# Reading an antibody interface with ribosomal protein L30

The target is L30, a protein of the large (50S) ribosomal subunit, from a Candidatus Rokubacteria bacterium.

Target sequence: MPSAASSGCKGRTTRDGSRPRVTGRRPPVAKSLKITLVKSIIGMSPTQEATVKALGLRHIRQTVEHDDTPTIRGMIATVPFCLQVETAK

The binder is an antibody Fv, starting from: VH: QVQLVQSGAEVKKPGASVKVSCKASGYPFDLNLLHWVRQAPGQGLEWMGWIVAYRGITNYAQKVQGRVTMTADTSTSTAYMDLRSLRSDDTAVYYCAREGLINDYDVWGQGTTVTVSS VL: DIVMTQTPLSLSVTPGQPASISCKSSQSLMDSDGVNYLYWYLQKPGQPPQLLIYEASNRASGVPDRFSGSGSGTDFTLKISRVEAEDVGIYYCMQSRDQNITFGQGTKVEIK

A model of the two together, with the target as the first chain:
């Protein structure tokens, strides 16, 4: 049988011994967020500073785009007072 | 377009509470600061605090600390400001306002008049 | 909290004459990025405040060039080179350097 293995690591199963691909379709990207740093990060705690850097922000008025995911929302919520968020086009 | 639409005028007696609502549209409401600012008749602007609806993070002005609670309902994109133990000097127009990219208030609600009288 | 003190609190101006409003803060509004987090608003009768000047000296979009802001640190000034009838209202300075926002007391500008 084809091990089809194919290339991929996935979880779960059909007759061919491979993981199911039926749900491998990428979900539609619901929205992107434009996130702008609007206040200085100087004097923030190490955790807050690391969060701003993980978002890709280094300078005031710099804007980055990220997918609207729970992880990104959690990062925004760590430092909401220094960010402004818009829906991306 | 970004809009903030507030609830209607209220008349209350001293000792009561008031809850003013602010419905937001046109932006990711729950991820941004929403401020509350009031203005007593013939007086200046007084900042009351802000809320981030996601996780309910708040920061209150010292003068109203202990009497104010700011909340939000993300499913309706509506913020609420609850002021308790009302006194006659709480008579004011209460505004909600969004903080913009330059740390200004770029969008204001139309204001809600709260009158506290016997 | 940062205390914001405006002077004068009231100003009567003959149309076409200049006006000047001072705002002093109890702490520096300049952050380490070199930006002064000082803002001027005009509140016309019956309206919410509208931004005139941001970051001490920049005119907001649509604001006539007769309005100018200056100053740094703790001392700031709004100038109107020629007051017109539409400039009547209450002018506020505001700081947003801290998370706790504060306003000046306001300066009422009237036409004589």
């Amino acid at each position: 049988m084809p091990s089809a293995a194919s290339s991929g690591c996935k979880g779960r199963t059909t007759r061919d011994g491979s993981r199911p691909r039926v749900t491998g379709r990428r979900p539609p990207v619901a929205k992107s967020l434009k996130i702008t740093l609007v206040k200085s990060i100087i004097g923030m705690s190490p955790t807050q500073e690391a969060t701003v850097k993980a978002l890709g922000l280094r300078h005031i008025r710099q804007t980055v785009e990220h997918d609207d995911t729970p992880t990104i929302r959690g990062m925004i919520a760590t430092v909401p007072f220094c960010l402004q968020v818009e829906t991306a086009k | 377009q970004v809009q903030l639409v507030q609830s209607g005028a209220e008349v209350k007696k001293p000792g009561a509470s008031v809850k003013v609502s602010c419905k937001a549209s046109g932006y990711p409401f729950d991820l941004n600061l929403l401020h509350w600012v009031r203005q007593a008749p013939g007086q200046g602007l007084e900042w009351m605090g802000w809320i981030v609806a996601y996780r309910g993070i708040t920061n209150y002005a010292q003068k109203v600390q202990g009497r104010v609670t700011m909340t939000a309902d993300t499913s309706t994109s509506t913020a609420y400001m609850d002021l308790r133990s009302l006194r006659s000097d709480d008579t004011a127009v209460y505004y909600c306002a969004r903080e913009g990219l330059i740390n200004d208030y770029d969008v204001w609600g139309q204001g809600t008049t709260v009158t506290v009288s016997s | 909290d940062i205390v914001m003190t405006q002077t004068p609190l009231s100003l009567s101006v003959t149309p076409g004459q200049p006006a000047s409003i001072s705002c002093k803060s109890s702490q520096s509004l300049m952050d380490s990025d070199g930006v002064n987090y000082l803002y001027w608003y005009l509140q016309k009768p019956g309206q919410p405040p509208q931004l005139l000047i941001y970051e001490a000296s920049n005119r907001a979009s649509g604001v006539p060039d007769r309005f100018s802001g200056s100053g740094s640190g703790t001392d700031f000034t709004l100038k109107i080179s020629r007051v017109e009838a539409e400039d009547v209202g209450i002018y506020y300075c505001m700081q947003s350097r801290d998370q706790n926002i504060t306003f000046g007391q306001g300066t009422k500008v009237e036409i004589k």

The site on L30 includes a largely nonpolar helical patch (Ile76, Ala77, Pro80, Phe81) edged by Arg73. It extends over strands (Leu33, Thr36, Arg61 and Leu83 to Thr87) and loops (Val38, Lys39, Ser40, Ile42, Ile60).

Binder residues carry a VH or VL label, and unlabelled residues belong to the target. Numbering is sequential along each chain and follows no antibody scheme. Each mutant is made from and compared with the best design so far, called the reference. Nothing is measured in a lab: both the structures and the effects are computed predictions.

## 1. VL Asp31Tyr + VL Arg97Ile

In the starting design, VL Asp31 only grazes Ser40, and VL Arg97 only grazes Lys39. Relative to this reference, predicted binding deteriorates.

The tyrosine lies against Ser40 and Ile42 and hydrogen-bonds to the Ile42 backbone, while the isoleucine stays at the fringe of Lys39. These added contacts do not explain the decline, and either change could be responsible.

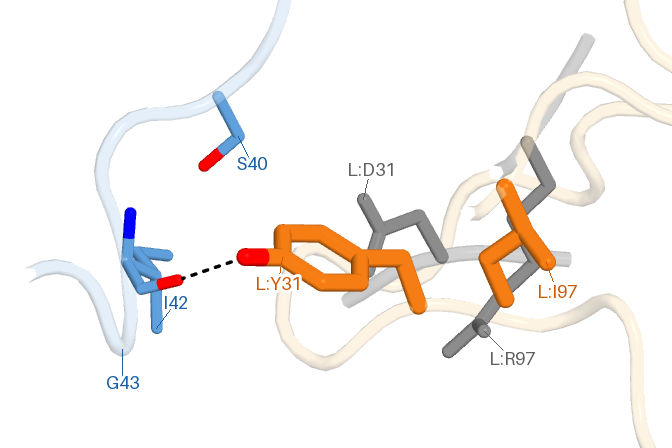
VL Asp31Tyr + VL Arg97Ile near Ser40, Ile42 and Gly43, with old side chains in gray, new ones in orange and target residues in blue. In every panel, a dashed line is a polar contact in that particular model; the text goes by what most predictions agree on, which may be fewer bonds.

## 2. VH Asn32Asp + VH Leu33Arg

VH Asn32 rests on Val85 and hydrogen-bonds to its backbone, while VH Leu33 covers Pro80 and Phe81. When introduced into this binder, the pair is predicted to impair binding severely.

The mutant cannot be placed on the target with confidence, so there are no new contacts to read. Aspartate lacks asparagine's side-chain hydrogen-bond donor, and arginine brings a charge to a nonpolar patch. Either could plausibly disrupt the interface.

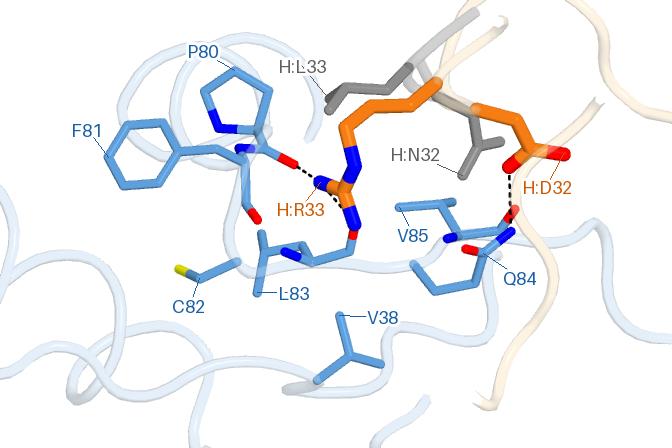
VH Asn32Asp + VH Leu33Arg, shown with Val38 and the target stretch from Pro80 to Val85.

## 3. VH Asn103Arg + VL Gln99Arg

VH Asn103 sits against Val38 and Lys39, and VL Gln99 against Phe81. Following these changes, the target is expected to be bound better than by the reference.

Both arginines keep the old partners, and VH Arg103 also reaches Phe81 and hydrogen-bonds to its backbone. Lys39 trades a hydrogen bond with the VL Ser96 backbone for a salt bridge with VL Asp31. The longer reach of VH Arg103 may help, though its share cannot be separated out. This mutant becomes the reference.

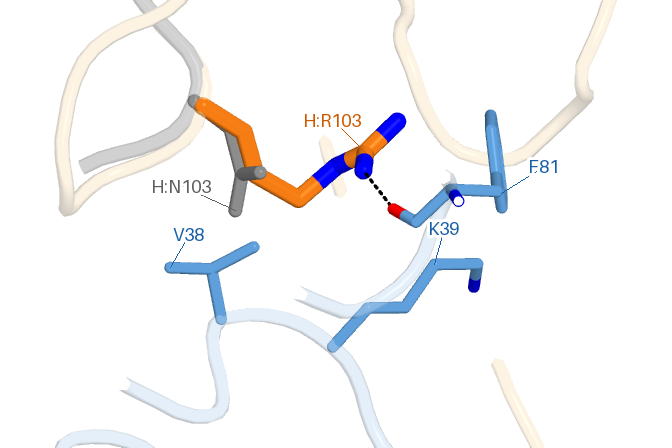
VH Asn103Arg beside Val38, Lys39 and Phe81.

## 4. VL Asp33Ile

VL Asp33, in CDR-L1, contacts the loop residues Ser40 and Ile60. In the isoleucine variant, modelled recognition of the target is poorer than in the reference.

The new side chain only skims Ser40, Ile42 and Ile60, and the salt bridge between VL Asp31 and Lys39 disappears. A hydrophobic residue near two target isoleucines looks reasonable on paper, but the aspartate may support a local loop arrangement that a branched side chain disturbs.

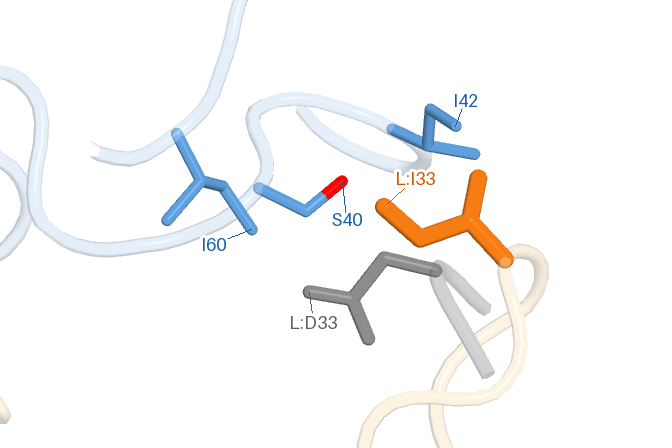
VL Asp33Ile among Ser40, Ile42 and Ile60.

## 5. VH Val52Phe + VH Arg103Asn + VL Arg99Gln

VH Val52, in CDR-H2, touches Pro80. The other two changes undo mutant 3, removing VH Arg103 from Val38, Lys39 and Phe81, and VL Arg99 from Phe81. The short version of the prediction: likely better binding.

The phenyl ring spans Ile76, Ala77 and Pro80. VH Arg55 now meets Ala77, while VH Leu31 leaves Ile76 and VH Tyr54 leaves Ala77. The restored VH Asn103 only brushes Val38 and Lys39, VL Gln99 holds Phe81, and Lys39 switches from VL Asp31 back to the VL Ser96 backbone.

This new reference differs from the start only by VH Val52Phe, so that change alone outperforms the arginine pair. The likely reason is that the ring covers nonpolar helix surface beyond valine's reach.

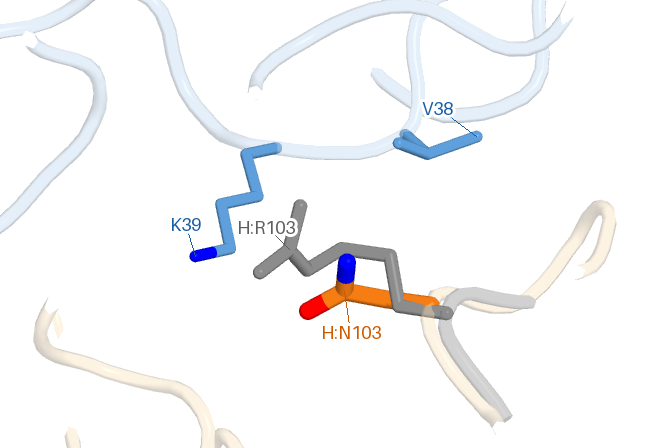
VH Arg103Asn near Val38 and Lys39, with the old binder laid onto the new pose.

## 6. VH Phe52Val + VL Arg97Phe

VH Phe52 lies across Ile76, Ala77 and Pro80, whereas VL Arg97 hardly reaches Lys39. This variant is modelled as a badly compromised binder.

The valine retains only Pro80, although VH Leu31 returns to Ile76, and VH Tyr54 and VH Ile57 to Ala77. VL Phe97 remains marginal. Given mutant 5, losing the VH ring is probably a substantial part of the cost, but the VL change may add to it.

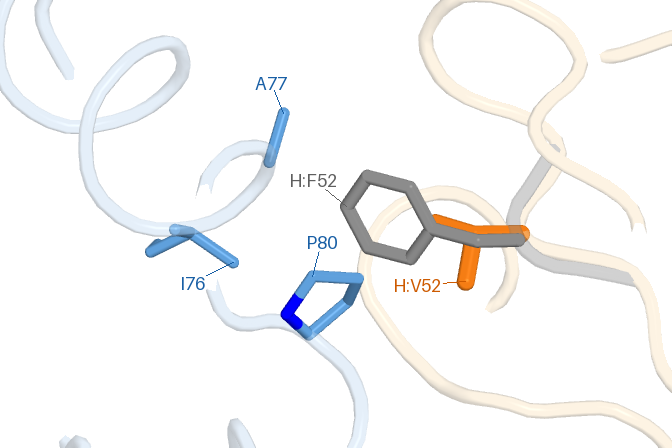
VH Phe52Val facing Ile76, Ala77 and Pro80.

## 7. VH Phe52Tyr + VH Leu101Tyr + VL Ser96Glu

VH Phe52 covers the helical patch, VH Leu101 rests on Thr36 and Gln84, and the VL Ser96 backbone hydrogen-bonds to Lys39. Relative to the reference, computed binding deteriorates.

The binder shifts on the target. VH Tyr52 keeps Ala77 and Pro80 but loses Ile76, VH Tyr54 regains Ala77, and VH Tyr101 moves to Val38. VL Glu96 forms a salt bridge with Lys39. The added hydroxyl on the helix or the added bulk over the strands may force the shift, and the new salt bridge apparently does not compensate.

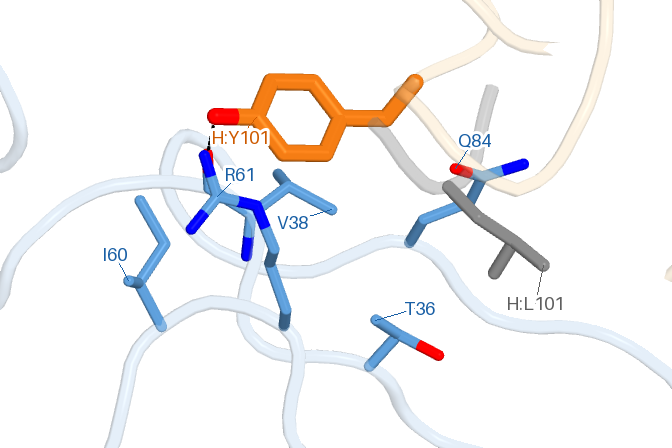
VH Leu101Tyr with Thr36, Val38, Ile60, Arg61 and Gln84.

## 8. VH Gly100Tyr

VH Gly100, in CDR-H3, makes only glancing contact with Val38 and Gln84. When introduced here, tyrosine has no appreciable effect on predicted binding.

The backbones of VH Tyr100 and VH Leu101 both hydrogen-bond to Gln84, but VH Leu101 loses Thr36 and VL Gln99 loses Phe81. Gains and losses may simply cancel. The reference keeps its glycine.

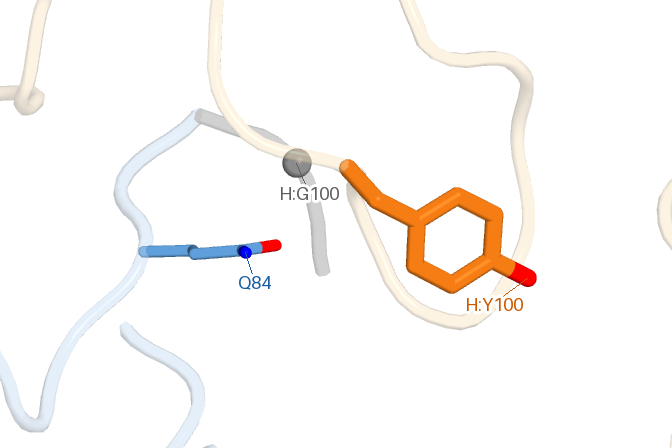
VH Gly100Tyr next to Gln84.

## 9. VL Ser32Val + VL Arg97His

VL Ser32 leans on Ile42, and VL Arg97 sits at the edge of Lys39. Following these changes, the target is expected to be bound about as well as by the reference.

The valine still meets Ile42, the histidine stays peripheral, and VH Asn103 settles onto Val38. Both VL positions seem to tolerate these side chains, perhaps because their contacts hardly alter. Neither change is kept.

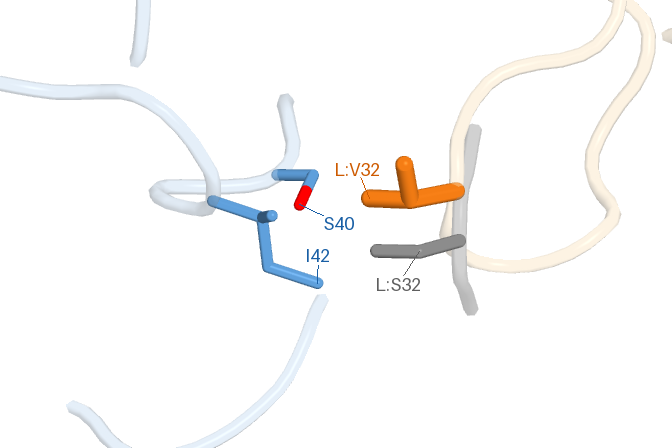
VL Ser32Val beside Ser40 and Ile42.

## 10. VL Tyr37Trp + VL Arg97Thr

VL Tyr37 lies against Lys39 and hydrogen-bonds to the Ser40 backbone, while VL Arg97 just brushes Lys39. In this variant, predicted recognition roughly equals that of the reference.

The tryptophan keeps Lys39 and adds Ile60, but gives up the Ser40 bond. The threonine contributes little contact, and the VL Asp98 backbone gains a hydrogen bond to Lys39. It looks like an even trade, and the reference stands.

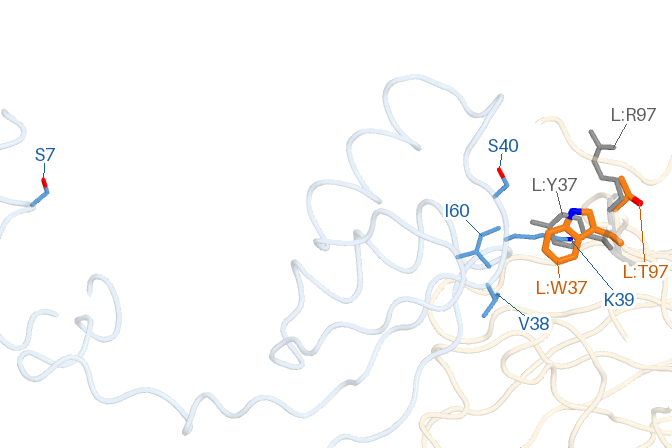
VL Tyr37Trp + VL Arg97Thr around Val38, Lys39, Ser40 and Ile60.

## 11. VH Glu99Leu

VH Glu99, in CDR-H3, is only in faint contact with Val38, Phe81 and Gln84. The short version for this change: binding is predicted to improve.

The leucine itself merely grazes Gln84, and VH Asn103 closes in on Val38. Direct contacts explain little here. Removing a charge near nonpolar target residues may lower the cost of shedding water, or leucine may help shape the loop. The change is carried forward in the new reference.

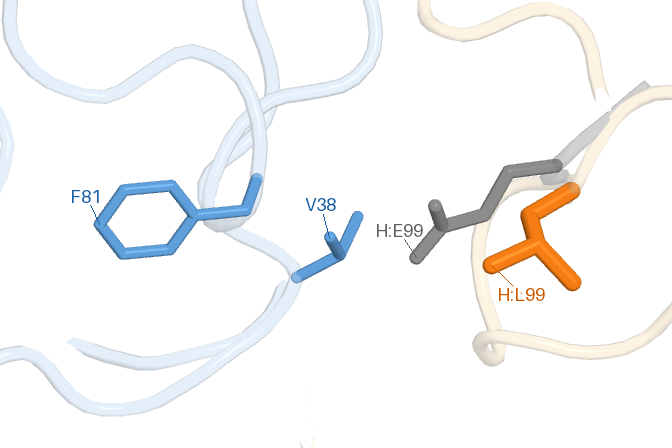
VH Glu99Leu near Val38 and Phe81.

## 12. VH Leu31Asp + VH Phe52Trp + VL Asp33Lys

VH Leu31 nestles against the target's Leu33, Arg73 and Val85. VH Phe52 covers Ile76, Ala77 and Pro80, and VL Asp33 touches Ser40. In the prediction, this variant behaves as a severely compromised binder.

No reliable binding arrangement emerges. Aspartate in mostly hydrophobic surroundings is a natural suspect, even with Arg73 nearby. Tryptophan may also be too large, and lysine reverses a CDR-L1 charge, so no single change can be blamed.

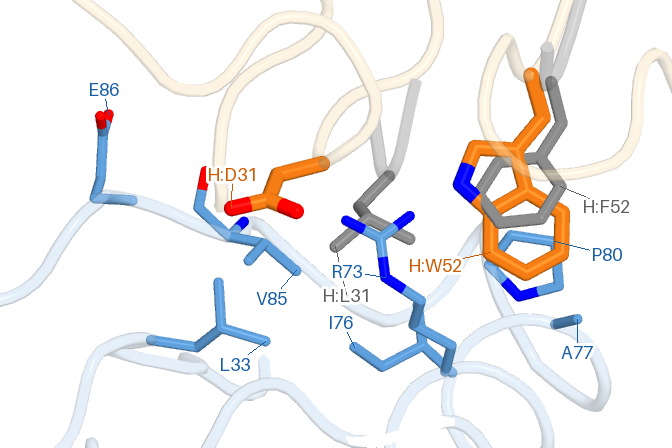
VH Leu31Asp + VH Phe52Trp laid onto the reference pose, with target residues including Leu33, Arg73, Ile76, Pro80 and Val85.

## 13. VH Leu101Ile + VL Tyr37Phe

VH Leu101 contacts Thr36 and Gln84, and VL Tyr37 contacts Lys39. Relative to the reference, predicted binding persists essentially unchanged.

Both replacements keep those partners. VL Ser32 gains a hydrogen bond to Ser40, while VL Asp33 leaves Ser40 and the VL Arg97 backbone loses a hydrogen bond to Lys39. Similar shapes seem to suffice, and the tyrosine hydroxyl appears dispensable. The reference stays as it is.

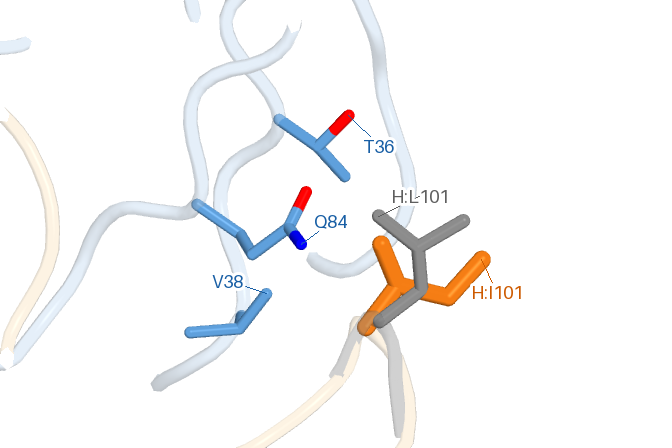
VH Leu101Ile with Thr36, Val38 and Gln84.

## 14. VH Tyr54Pro + VH Arg98Glu + VH Leu101Ile

VH Tyr54 rests against Arg73, VH Arg98 forms a salt bridge with Glu86, and VH Leu101 lies on Thr36 and Gln84. Introduced together, these changes are predicted to impair binding greatly.

The modelled complex is too uncertain to interpret. Glutamate would face the like-charged Glu86, and proline removes an aromatic ring while constraining the CDR-H2 backbone. Both are likelier causes than the isoleucine, which is tolerated in mutant 13.

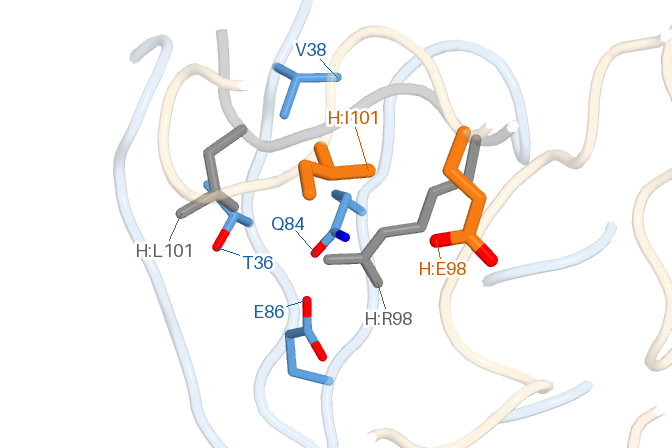
VH Arg98Glu + VH Leu101Ile laid onto the reference pose, near Thr36, Val38, Gln84 and Glu86.

## 15. VH Tyr27Arg + VH Tyr54Arg + VL Tyr37Val

VH Tyr27 lightly touches Val85 and Glu86, VH Tyr54 meets Arg73, and VL Tyr37 meets Lys39. Following these changes, the target is expected to be bound far worse than by the reference.

Again there is no trustworthy placement. VH Arg54 could repel Arg73, and VL Val37 lacks the ring shared by the tolerated tryptophan and phenylalanine. VH Tyr27 may also help support CDR-H1. These possibilities cannot be told apart here.

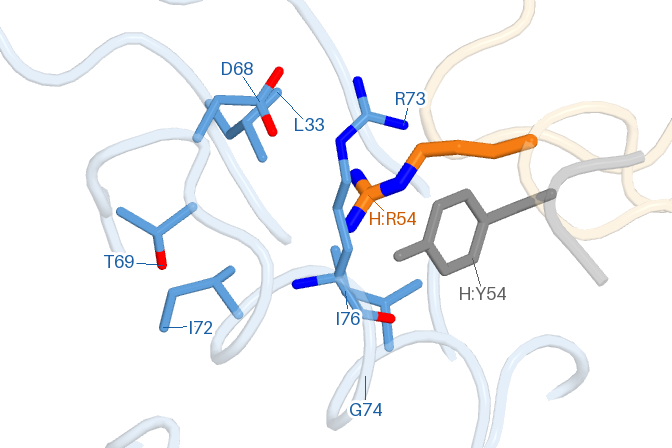
VH Tyr54Arg laid onto the reference pose, with target residues including Leu33, Ile72, Arg73, Gly74 and Ile76.

## The best design and what the target wants

The best design is mutant 11, which carries VH Val52Phe + VH Glu99Leu. Its interface is modelled with confidence, and its predicted binding is far better than the start's.

Final sequence: VH: QVQLVQSGAEVKKPGASVKVSCKASGYPFDLNLLHWVRQAPGQGLEWMGWIFAYRGITNYAQKVQGRVTMTADTSTSTAYMDLRSLRSDDTAVYYCARLGLINDYDVWGQGTTVTVSS VL: DIVMTQTPLSLSVTPGQPASISCKSSQSLMDSDGVNYLYWYLQKPGQPPQLLIYEASNRASGVPDRFSGSGSGTDFTLKISRVEAEDVGIYYCMQSRDQNITFGQGTKVEIK

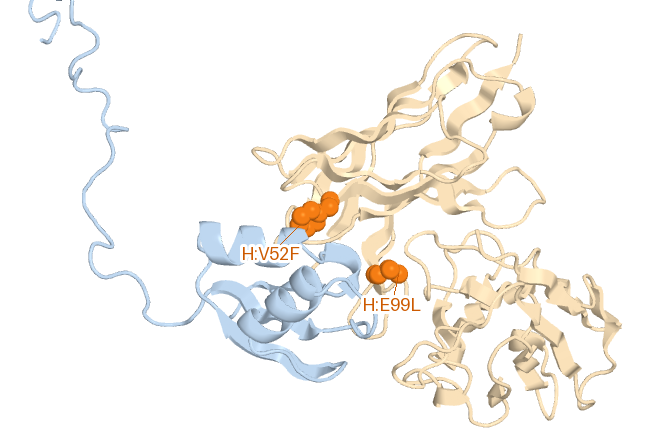
The whole final complex, with the target in pale blue, the binder in pale orange and the side chains that differ from the start as orange spheres.

The predictions most clearly favor phenylalanine at VH 52, covering Ile76, Ala77 and Pro80, and leucine over glutamate at VH 99. Tyrosine and tryptophan at VH 52 appear only in poorer combinations, so their individual effects remain open.

On the less direct evidence of contacts and combined changes, they favor keeping hydrophobic VH Leu31 and VH Leu33, the VH Asn32 amide at the Val85 backbone, and aromatic VH Tyr54 against Arg73. Leucine or isoleucine suits VH 101, and an aromatic ring suits VL 37 beside Lys39. Modelled salt bridges pair VH Arg98 with Glu86, VH Asp30 with Arg73 and VL Glu55 with Arg61, though the last two are never varied. VH 100, VL 32 and VL 97 accept some substitutions without a predicted gain.

The predictions disfavor isoleucine in place of VL Asp33, along with combinations that put charges on the nonpolar patches, set like charges face to face or strip rings from the interface. Extra hydrogen bonds or salt bridges do not reliably improve predicted binding, so they are best sought where the existing hydrophobic fit stays intact.